Mutational study of a minibinder against a Hymenobacter HNH endonuclease

The surface covered by the binder on this Hymenobacter HNH endonuclease combined helices and loops, including the end of the chain. It presented hydrophobic side chains, accessible backbone groups and charges of both signs. All structures and outcomes described here reflect a computational prediction of the interface, and none was measured in a laboratory.

Target sequence: MKKHTTSAPAVAAASTTPVWHGMNWISQHKRLAIYLRDGLACAYCGAGVESGIKLALDHIVPRSQPGSTHEATNLVTCCMKCNTARGDRDVSVFAARVAERIGGEAQEIIGRVERQRTAPLDTETARRIMGARTCKAVLETYTEGA

Starting binder, 80 residues: MSEDDFFREIARLILQLVEMRRYARRFASGDIGRAIAALIMAAHAFVRAGRRADRDEESVRELRSAIRELERELDELARR

Here is the predicted structure of the unmutated complex.
């Protein structure tokens, strides 16, 4: 593989910036900040981490689709069950399935996703809480004493 | 406060309490440790009630006040 890079202007170099950040696609502080923004609960079914569920980040526009990003506005907290069940479905389609299962309203779920993804992100608080630990390690301490 | 604000705030308070518990272990004070643990238990109960649409904003204010008092006690211990 050639190590040479084109001596392109800075503008041209910026246009080739990768969309994906390798295997650590999101910082631990940003991950925790999003979980806190979302109340440590699944945006779809409402289950919180206090019930023993594992949290995950769900890409609103799935990574397989054009326009997907790793920005907080394209991410919402979900449980592992909902993350797996959603697949690449539109949020509105999946929300209707979840609402039917839990006896709720699809529009309430859709509204929650929209409100959460656009809410301010407080990475400074997440950083202070987490210190040098991982997000997983911090969340494990959350349930101690539940 | 809104539903989103309630869960966001109480999640922050619980994680703050967990950090206070970690810090309090430095002083080997059983009384402060037990008080923090009791608040963590109460806060989790508030979260569970809130998931059942039984949210109580007064409980959040009381929790916040209790946390401030325990922080003052920890600060006093740390100055010794």
């Amino acid at each position: 593989m050639k190590k040479h890079t084109t001596s392109a202007p800075a503008v041209a170099a910026a246009s080739t910036t990768p969309v994906w950040h390798g295997m650590n696609w999101i910082s631990q502080h940003k991950r925790l900040a999003i979980y806190l923004r979302d109340g440590l609960a699944c945006a779809y079914c409402g289950a919180g981490v206090e019930s023993g569920i594992k949290l995950a980040l769900d890409h609103i526009v799935p990574r397989s689709q054009p326009g997907s990003t790793h920005e907080a506005t394209n991410l919402v907290t979900c449980c592992m069950k909902c993350n797996t069940a959603r697949g690449d479905r539109d949020v509105s389609v999946f929300a209707a399935r979840v609402a039917e299962r839990i006896g709720g309203e699809a529009q309430e779920i859709i509204g929650r996703v929209e409100r959460q993804r656009t809410a301010p992100l407080d990475t400074e608080t997440a950083r202070r809480i987490m210190g040098a630990r991982t997000c997983k390690a911090v969340l494990e301490t959350y349930t101690e004493g539940a | 406060m809104s539903e989103d604000d309630f869960f966001r705030e109480i999640a922050r308070l619980i994680l703050q309490l967990v950090e206070m518990r970690r810090y309090a272990r430095r002083f080997a004070s059983g009384d402060i440790g037990r008080a923090i643990a009791a608040l963590i238990m109460a806060a989790h109960a508030f979260v569970r009630a809130g998931r059942r649409a039984d949210r109580d904003e007064e409980s959040v204010r009381e929790l916040r006040s209790a946390i401030r008092e325990l922080e003052r006690e920890l600060d006093e211990l740390a100055r010794r």

In the starting model, binder helix 1 made most of the contacts, reaching target residues from L36 to L40 and from R115 to E144. Helix 2 met target G39, E50, Y142 and A146. Each variant was made from the running best, initially the starting design, and compared with it.

V18T+R51A changed binder V18, which rested against target T141, and binder R51, which hydrogen-bonded to the backbone of target G39 and formed a salt bridge with target E50. The prediction was reduced binding, and the variant was dropped. No reliable pose emerged. Alanine can make neither of the arginine's polar interactions, but its effect could not be separated from that of the threonine.

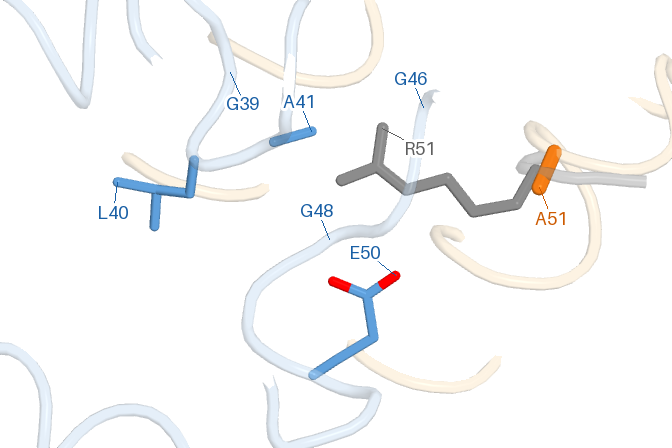
R51A overlaid on the earlier pose near target G39 and E50, with the old side chain gray, the new one orange and target residues blue. Only one of the repeated predictions is pictured each time, with dashes for its possible hydrogen bonds; the description keeps to bonds found in a majority of the models.

L15V+R21N altered binder L15, which lay against target L36, I129 and Y142, and binder R21, which paired with target E144. It amounted to a predicted downgrade in binding and was set aside. The binder could not be placed with confidence. Valine may have been too short for the hydrophobic patch, although the lost charge could also have contributed.

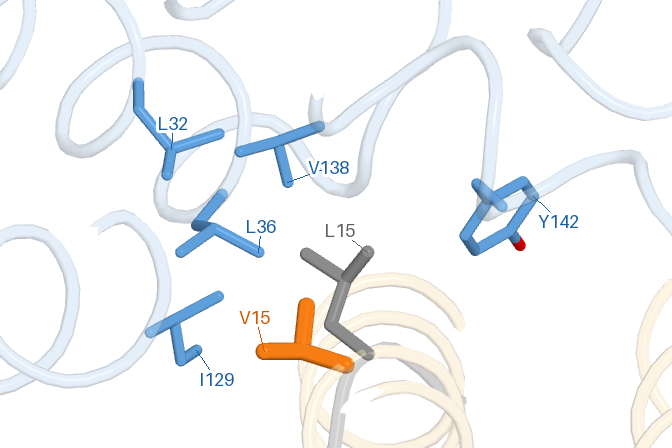
L15V overlaid on the earlier pose near target L36, I129 and Y142.

R8Y replaced a helix 1 arginine that leaned on target R37 and hydrogen-bonded to its backbone. The mutation was expected to strengthen the complex greatly, and the variant became the running best. The pose shifted, with Y8 settling against target L36 and T125. Binder F7, A11 and L15 gained contacts with target G39, Y142 and T141, respectively, while L15 left target L36 and I129 and binder H44 stopped packing against target Y142. The aromatic ring probably suited this largely nonpolar site better than a flexible, charged chain.

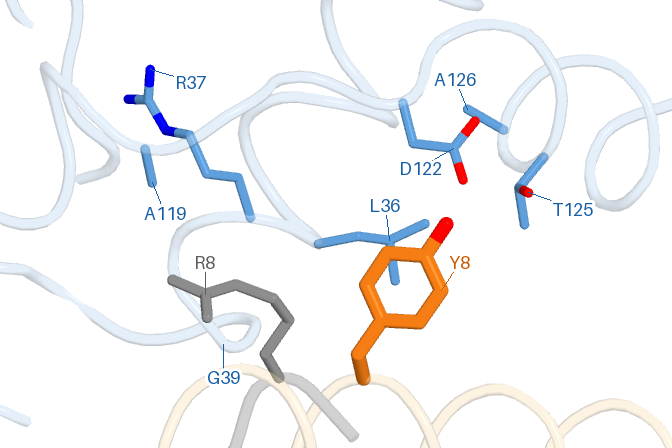
R8Y with target L36, R37, D122 and T125.

V18G removed a helix 1 side chain that now touched target T141 and E144. Predicted binding fell sharply, and valine was retained. G18 only grazed target T141 and Y142, and the pose moved. Despite new contacts, including a salt bridge from binder R25 to target E144, binder A11 lost target Y142, and binder L15 and R22 lost interactions with target T141. Glycine probably left a gap and may have loosened the helix.

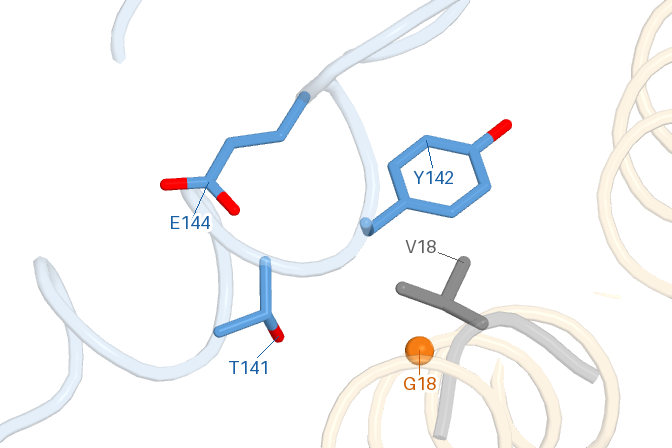
V18G with target T141, Y142 and E144.

H44A truncated a helix 2 histidine that hydrogen-bonded to the backbone of target Y142 and touched target A146. This was a large downgrade in modelled binding and was not kept. No dependable pose was obtained. Alanine has neither the ring nor its hydrogen-bonding nitrogens, suggesting that the histidine helped secure the end of the target chain.

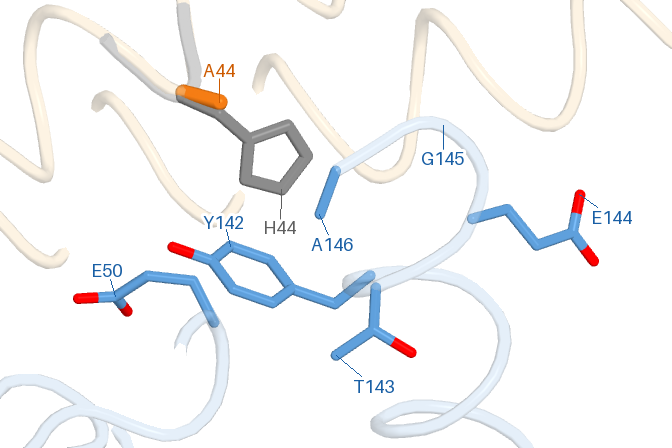
H44A overlaid on the earlier pose near target Y142 and A146.

I14W+R51D changed binder I14, which packed against target Y142, and binder R51, the partner of target G39 and E50. The pair was expected to weaken the complex severely and was discarded. The binder's placement was uncertain. Tryptophan may have crowded target Y142, and aspartate may have repelled target E50, but neither was tested alone.

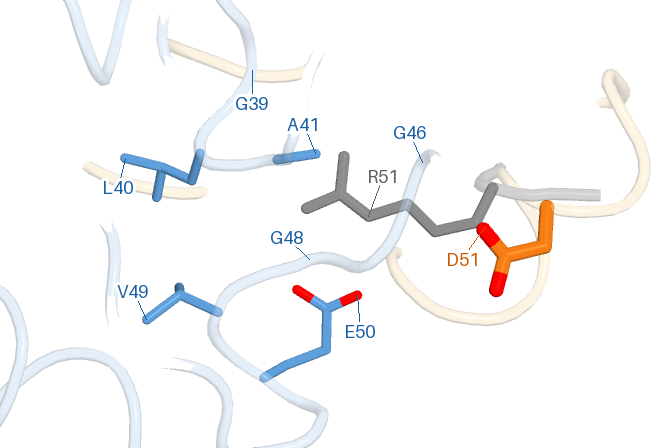
R51D overlaid on the earlier pose near target G39 and E50.

F7T replaced the helix 1 phenylalanine lying against target G39. The prediction was much weaker binding, so F7 stayed. The variant had no well-defined pose. Glycine leaves the loop backbone open to a flat ring, and the small, polar threonine probably could not cover that surface.

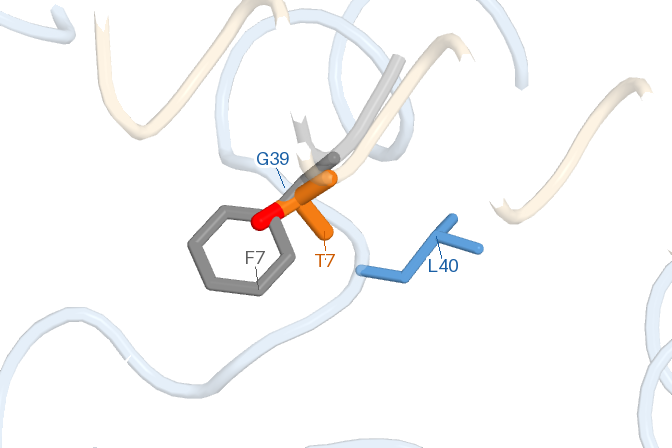
F7T overlaid on the earlier pose near target G39 and L40.

V18R+H44F altered the binder valine beside target T141 and E144 and the binder histidine beside target Y142 and A146. It represented a major downgrade in predicted binding and was rejected. New contacts could not be assigned reliably. Arginine may have been too long for the valine's site, and phenylalanine keeps a ring but cannot form the histidine's hydrogen bond. Either could have been responsible.

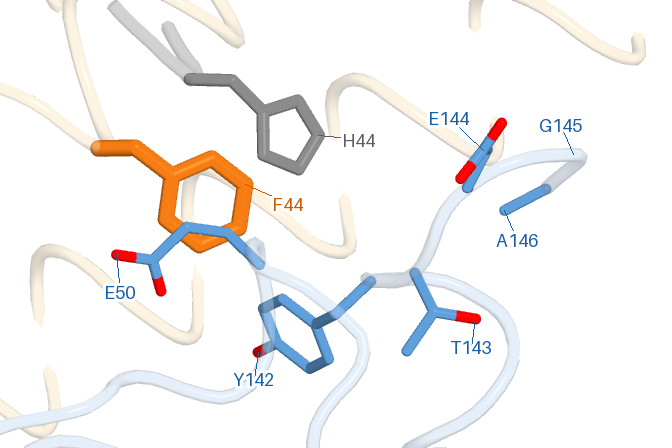
H44F with target E50, Y142 and A146.

Y8E+V18M exchanged binder Y8, seated on target L36 and T125, and binder V18, next to target T141 and E144. A far weaker complex was expected, and the running best was unchanged. No trustworthy pose was found. Glutamate likely gave up the tyrosine's packing by bringing a charge to a nonpolar site, while the methionine's share remained unknown.

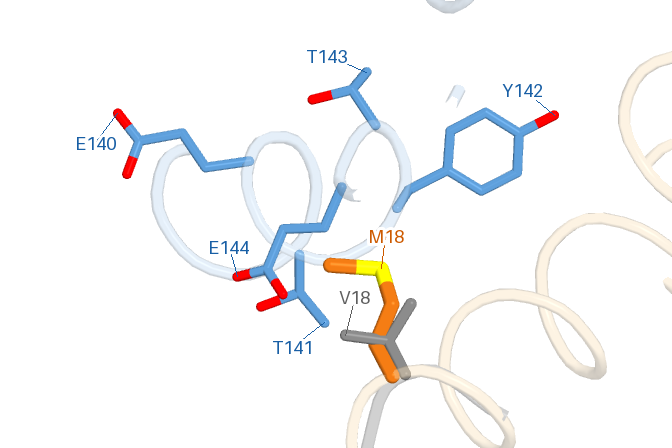
V18M overlaid on the earlier pose near target T141 and E144.

I14L swapped the helix 1 isoleucine touching target Y142 for its isomer. Computed binding dropped steeply, and the mutation was not adopted. L14 still touched target Y142, the pose shifted, and binder H44 gained packing against the same tyrosine. These contacts did not explain the loss, although side-chain shape may have mattered.

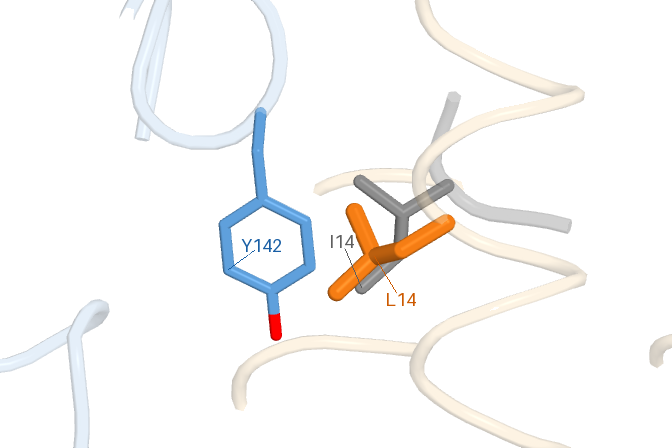
I14L with target Y142.

R22K+R51K exchanged two binder arginines for lysines. R22 sat near the like charge of target R133, hydrogen-bonded to target T141 and paired with target E144, while R51 bridged target G39 and E50. The result was a large predicted downgrade, and both arginines stayed. The pose was unresolved. Lysine keeps the charge but lacks arginine's reach and broad hydrogen-bonding head, so charge alone appeared insufficient at one or both sites.

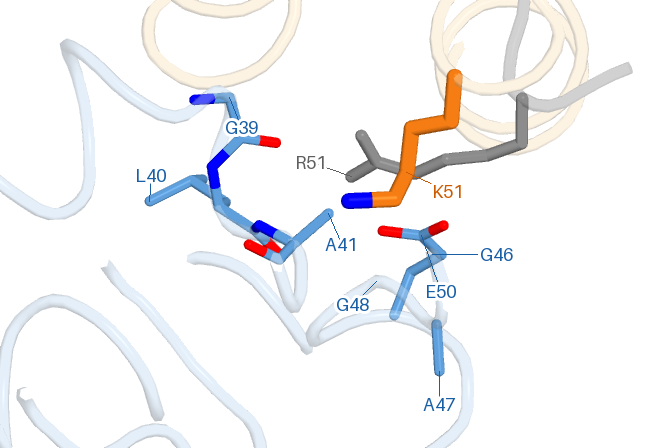
R51K overlaid on the earlier pose near target G39 and E50.

R12L+R21K changed two helix 1 residues: R12, which by now lay against target I129, and R21, which formed a salt bridge with target E144. The pair was expected to strengthen the complex, and it joined R8Y in the running best. L12 rested on target T125, and K21 made no persistent contact. Binder Y8 gained a hydrogen bond to target D122, while binder L15 and H44 regained packing against target I129 and Y142, respectively. Leucine plausibly fitted the target helix better, though neither mutation could be credited alone.

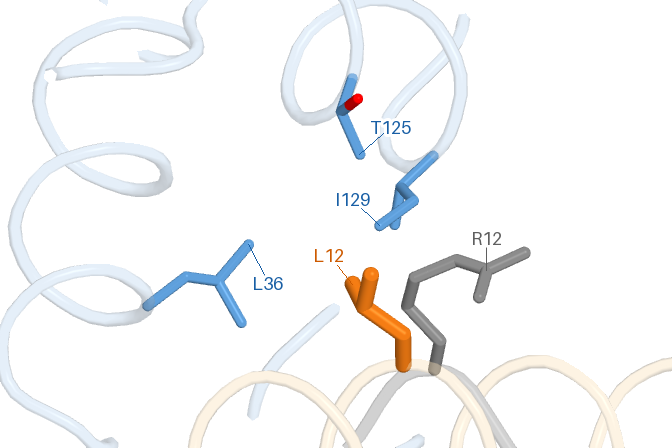
R12L with target L36, T125 and I129.

I14V+E76R shortened binder I14, against target Y142, and reversed the charge of binder E76, a helix 3 residue with no lasting target contact. The prediction was reduced binding, and neither mutation was kept. V14 still reached target Y142 and R76 stayed unengaged, but binder Y8 lost its bond to target D122 and binder L15 lost target T141. The smaller valine may have loosened helix 1 packing, although an indirect charge effect was not excluded.

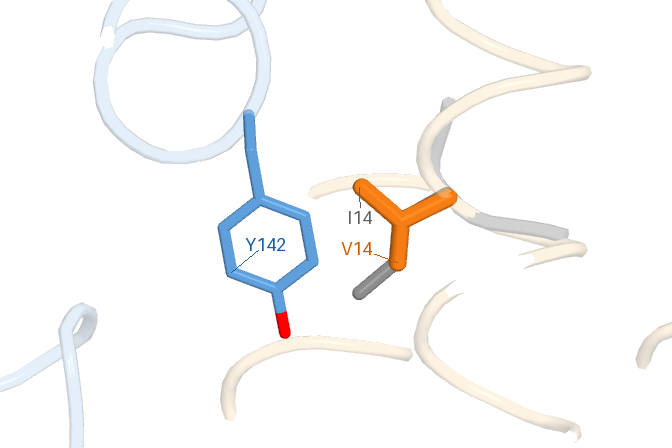
I14V with target Y142.

V18G+H44A trimmed the binder side chains that met target T141 and E144 and target Y142 and A146, respectively. It was a severe downgrade in modelled binding and was dropped. The binder found no convincing placement. Each mutation had been unfavorable alone in the previous running best, so both probably contributed.

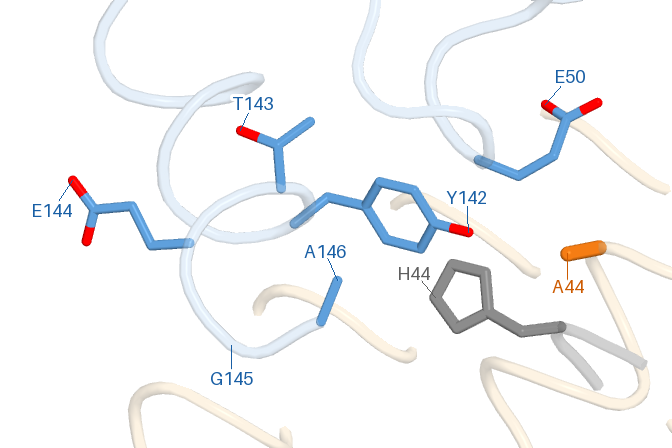
H44A with target Y142, G145 and A146.

V18N put a polar amide in place of the binder valine contacting target T141 and E144. It was expected to weaken the complex and was not carried forward. N18 hydrogen-bonded to the backbone of target T141, but binder L15 lost that residue and binder Y8 lost its bond to target D122. The new hydrogen bond apparently did not repay the loss of nonpolar packing.

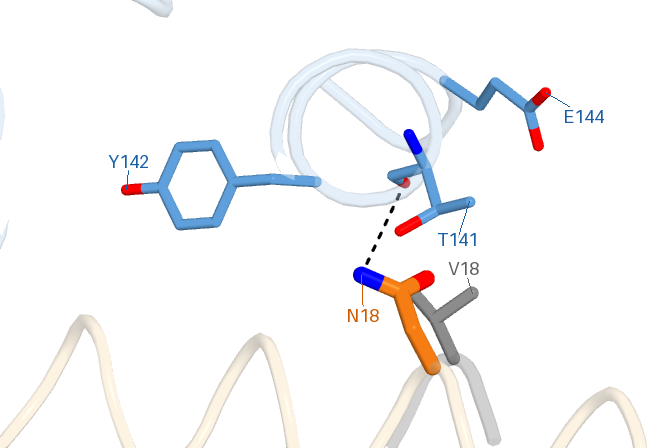
V18N with target T141, Y142 and E144.

R51V replaced only the helix 2 arginine that linked the backbone of target G39 with target E50. Predicted binding was greatly reduced, and arginine was retained. No reliable pose remained. Valine can form neither interaction, which suggested that losing this arginine had also contributed to the earlier results with alanine, aspartate and lysine.

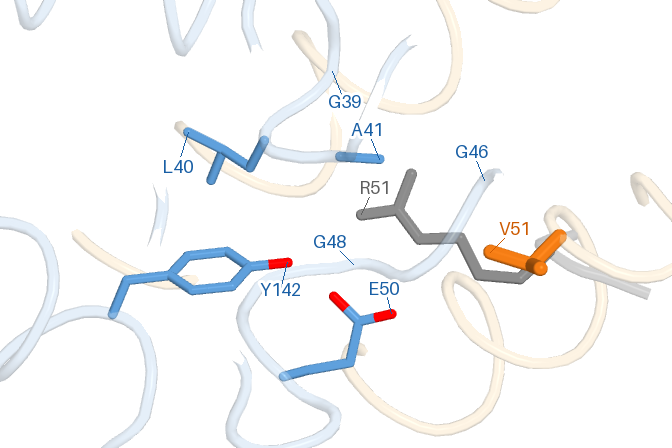
R51V overlaid on the earlier pose near target G39 and E50.

V18G, now tested alone on the design carrying R12L+R21K, again removed the binder side chain facing target T141 and E144. It was a predicted downgrade, though milder than its earlier solo result, and was not kept. G18 scarcely reached target T141, and binder L15 lost its contact there. Valine therefore seemed to support its neighbor's packing as well as its own.

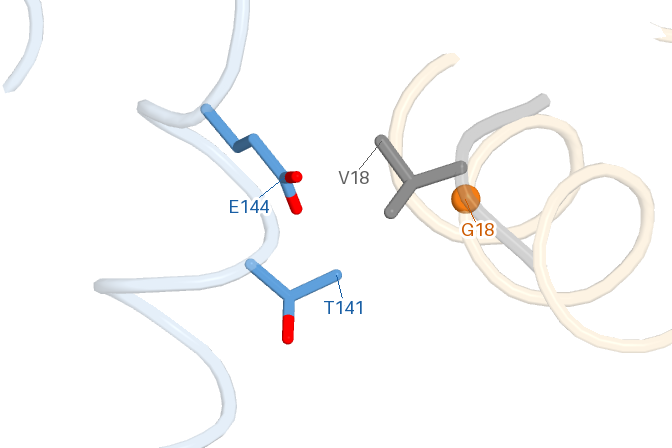
V18G with target T141 and E144.

The best design overall was R8Y+R12L+R21K. It had a confidently modelled interface and was predicted to bind far better than the starting design.

Final binder: MSEDDFFYEIALLILQLVEMKRYARRFASGDIGRAIAALIMAAHAFVRAGRRADRDEESVRELRSAIRELERELDELARR

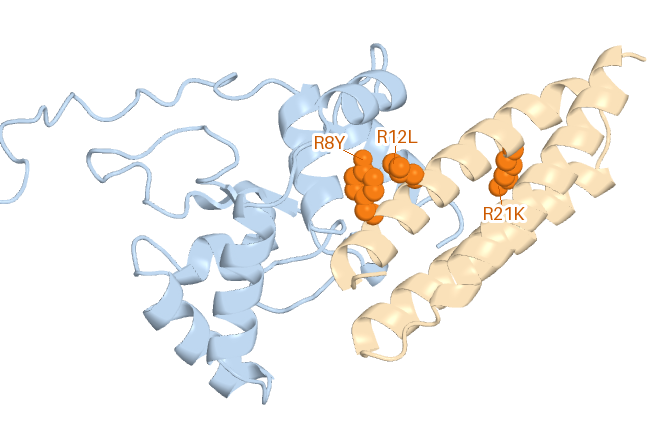
The final complex, with the target pale blue, the binder pale orange and the side chains that differ from the start as orange spheres.

Taken together, the predictions favored a largely hydrophobic face on binder helix 1. This comprised an aromatic F7 over target G39, Y8 against target L36 with a hydrogen bond to target D122, and a small A11 against target L40 and Y142. Binder I14 met target Y142, L15 spanned target I129, V138, T141 and Y142, and a compact V18 met target T141 and E144. Binder L12 on target T125 was also favored, though only tested together with K21. On helix 2, the predictions favored two polar anchors: H44 for the backbone of target Y142, and R51 for target G39 and E50. Salt bridges from binder D4 and E19 to target R115 and R133, respectively, were present but untested.

The predictions argued against trimming binder F7, H44 or R51, placing glycine or asparagine at binder position 18, and exchanging I14 even for leucine. Variants with a charge at position 8, a shorter residue at 15 or lysines at 22 and 51 also fared worse, although that evidence came mostly from paired mutations. In these models, the target preferred closely fitting nonpolar side chains, supported by hydrogen bonds to its exposed backbone.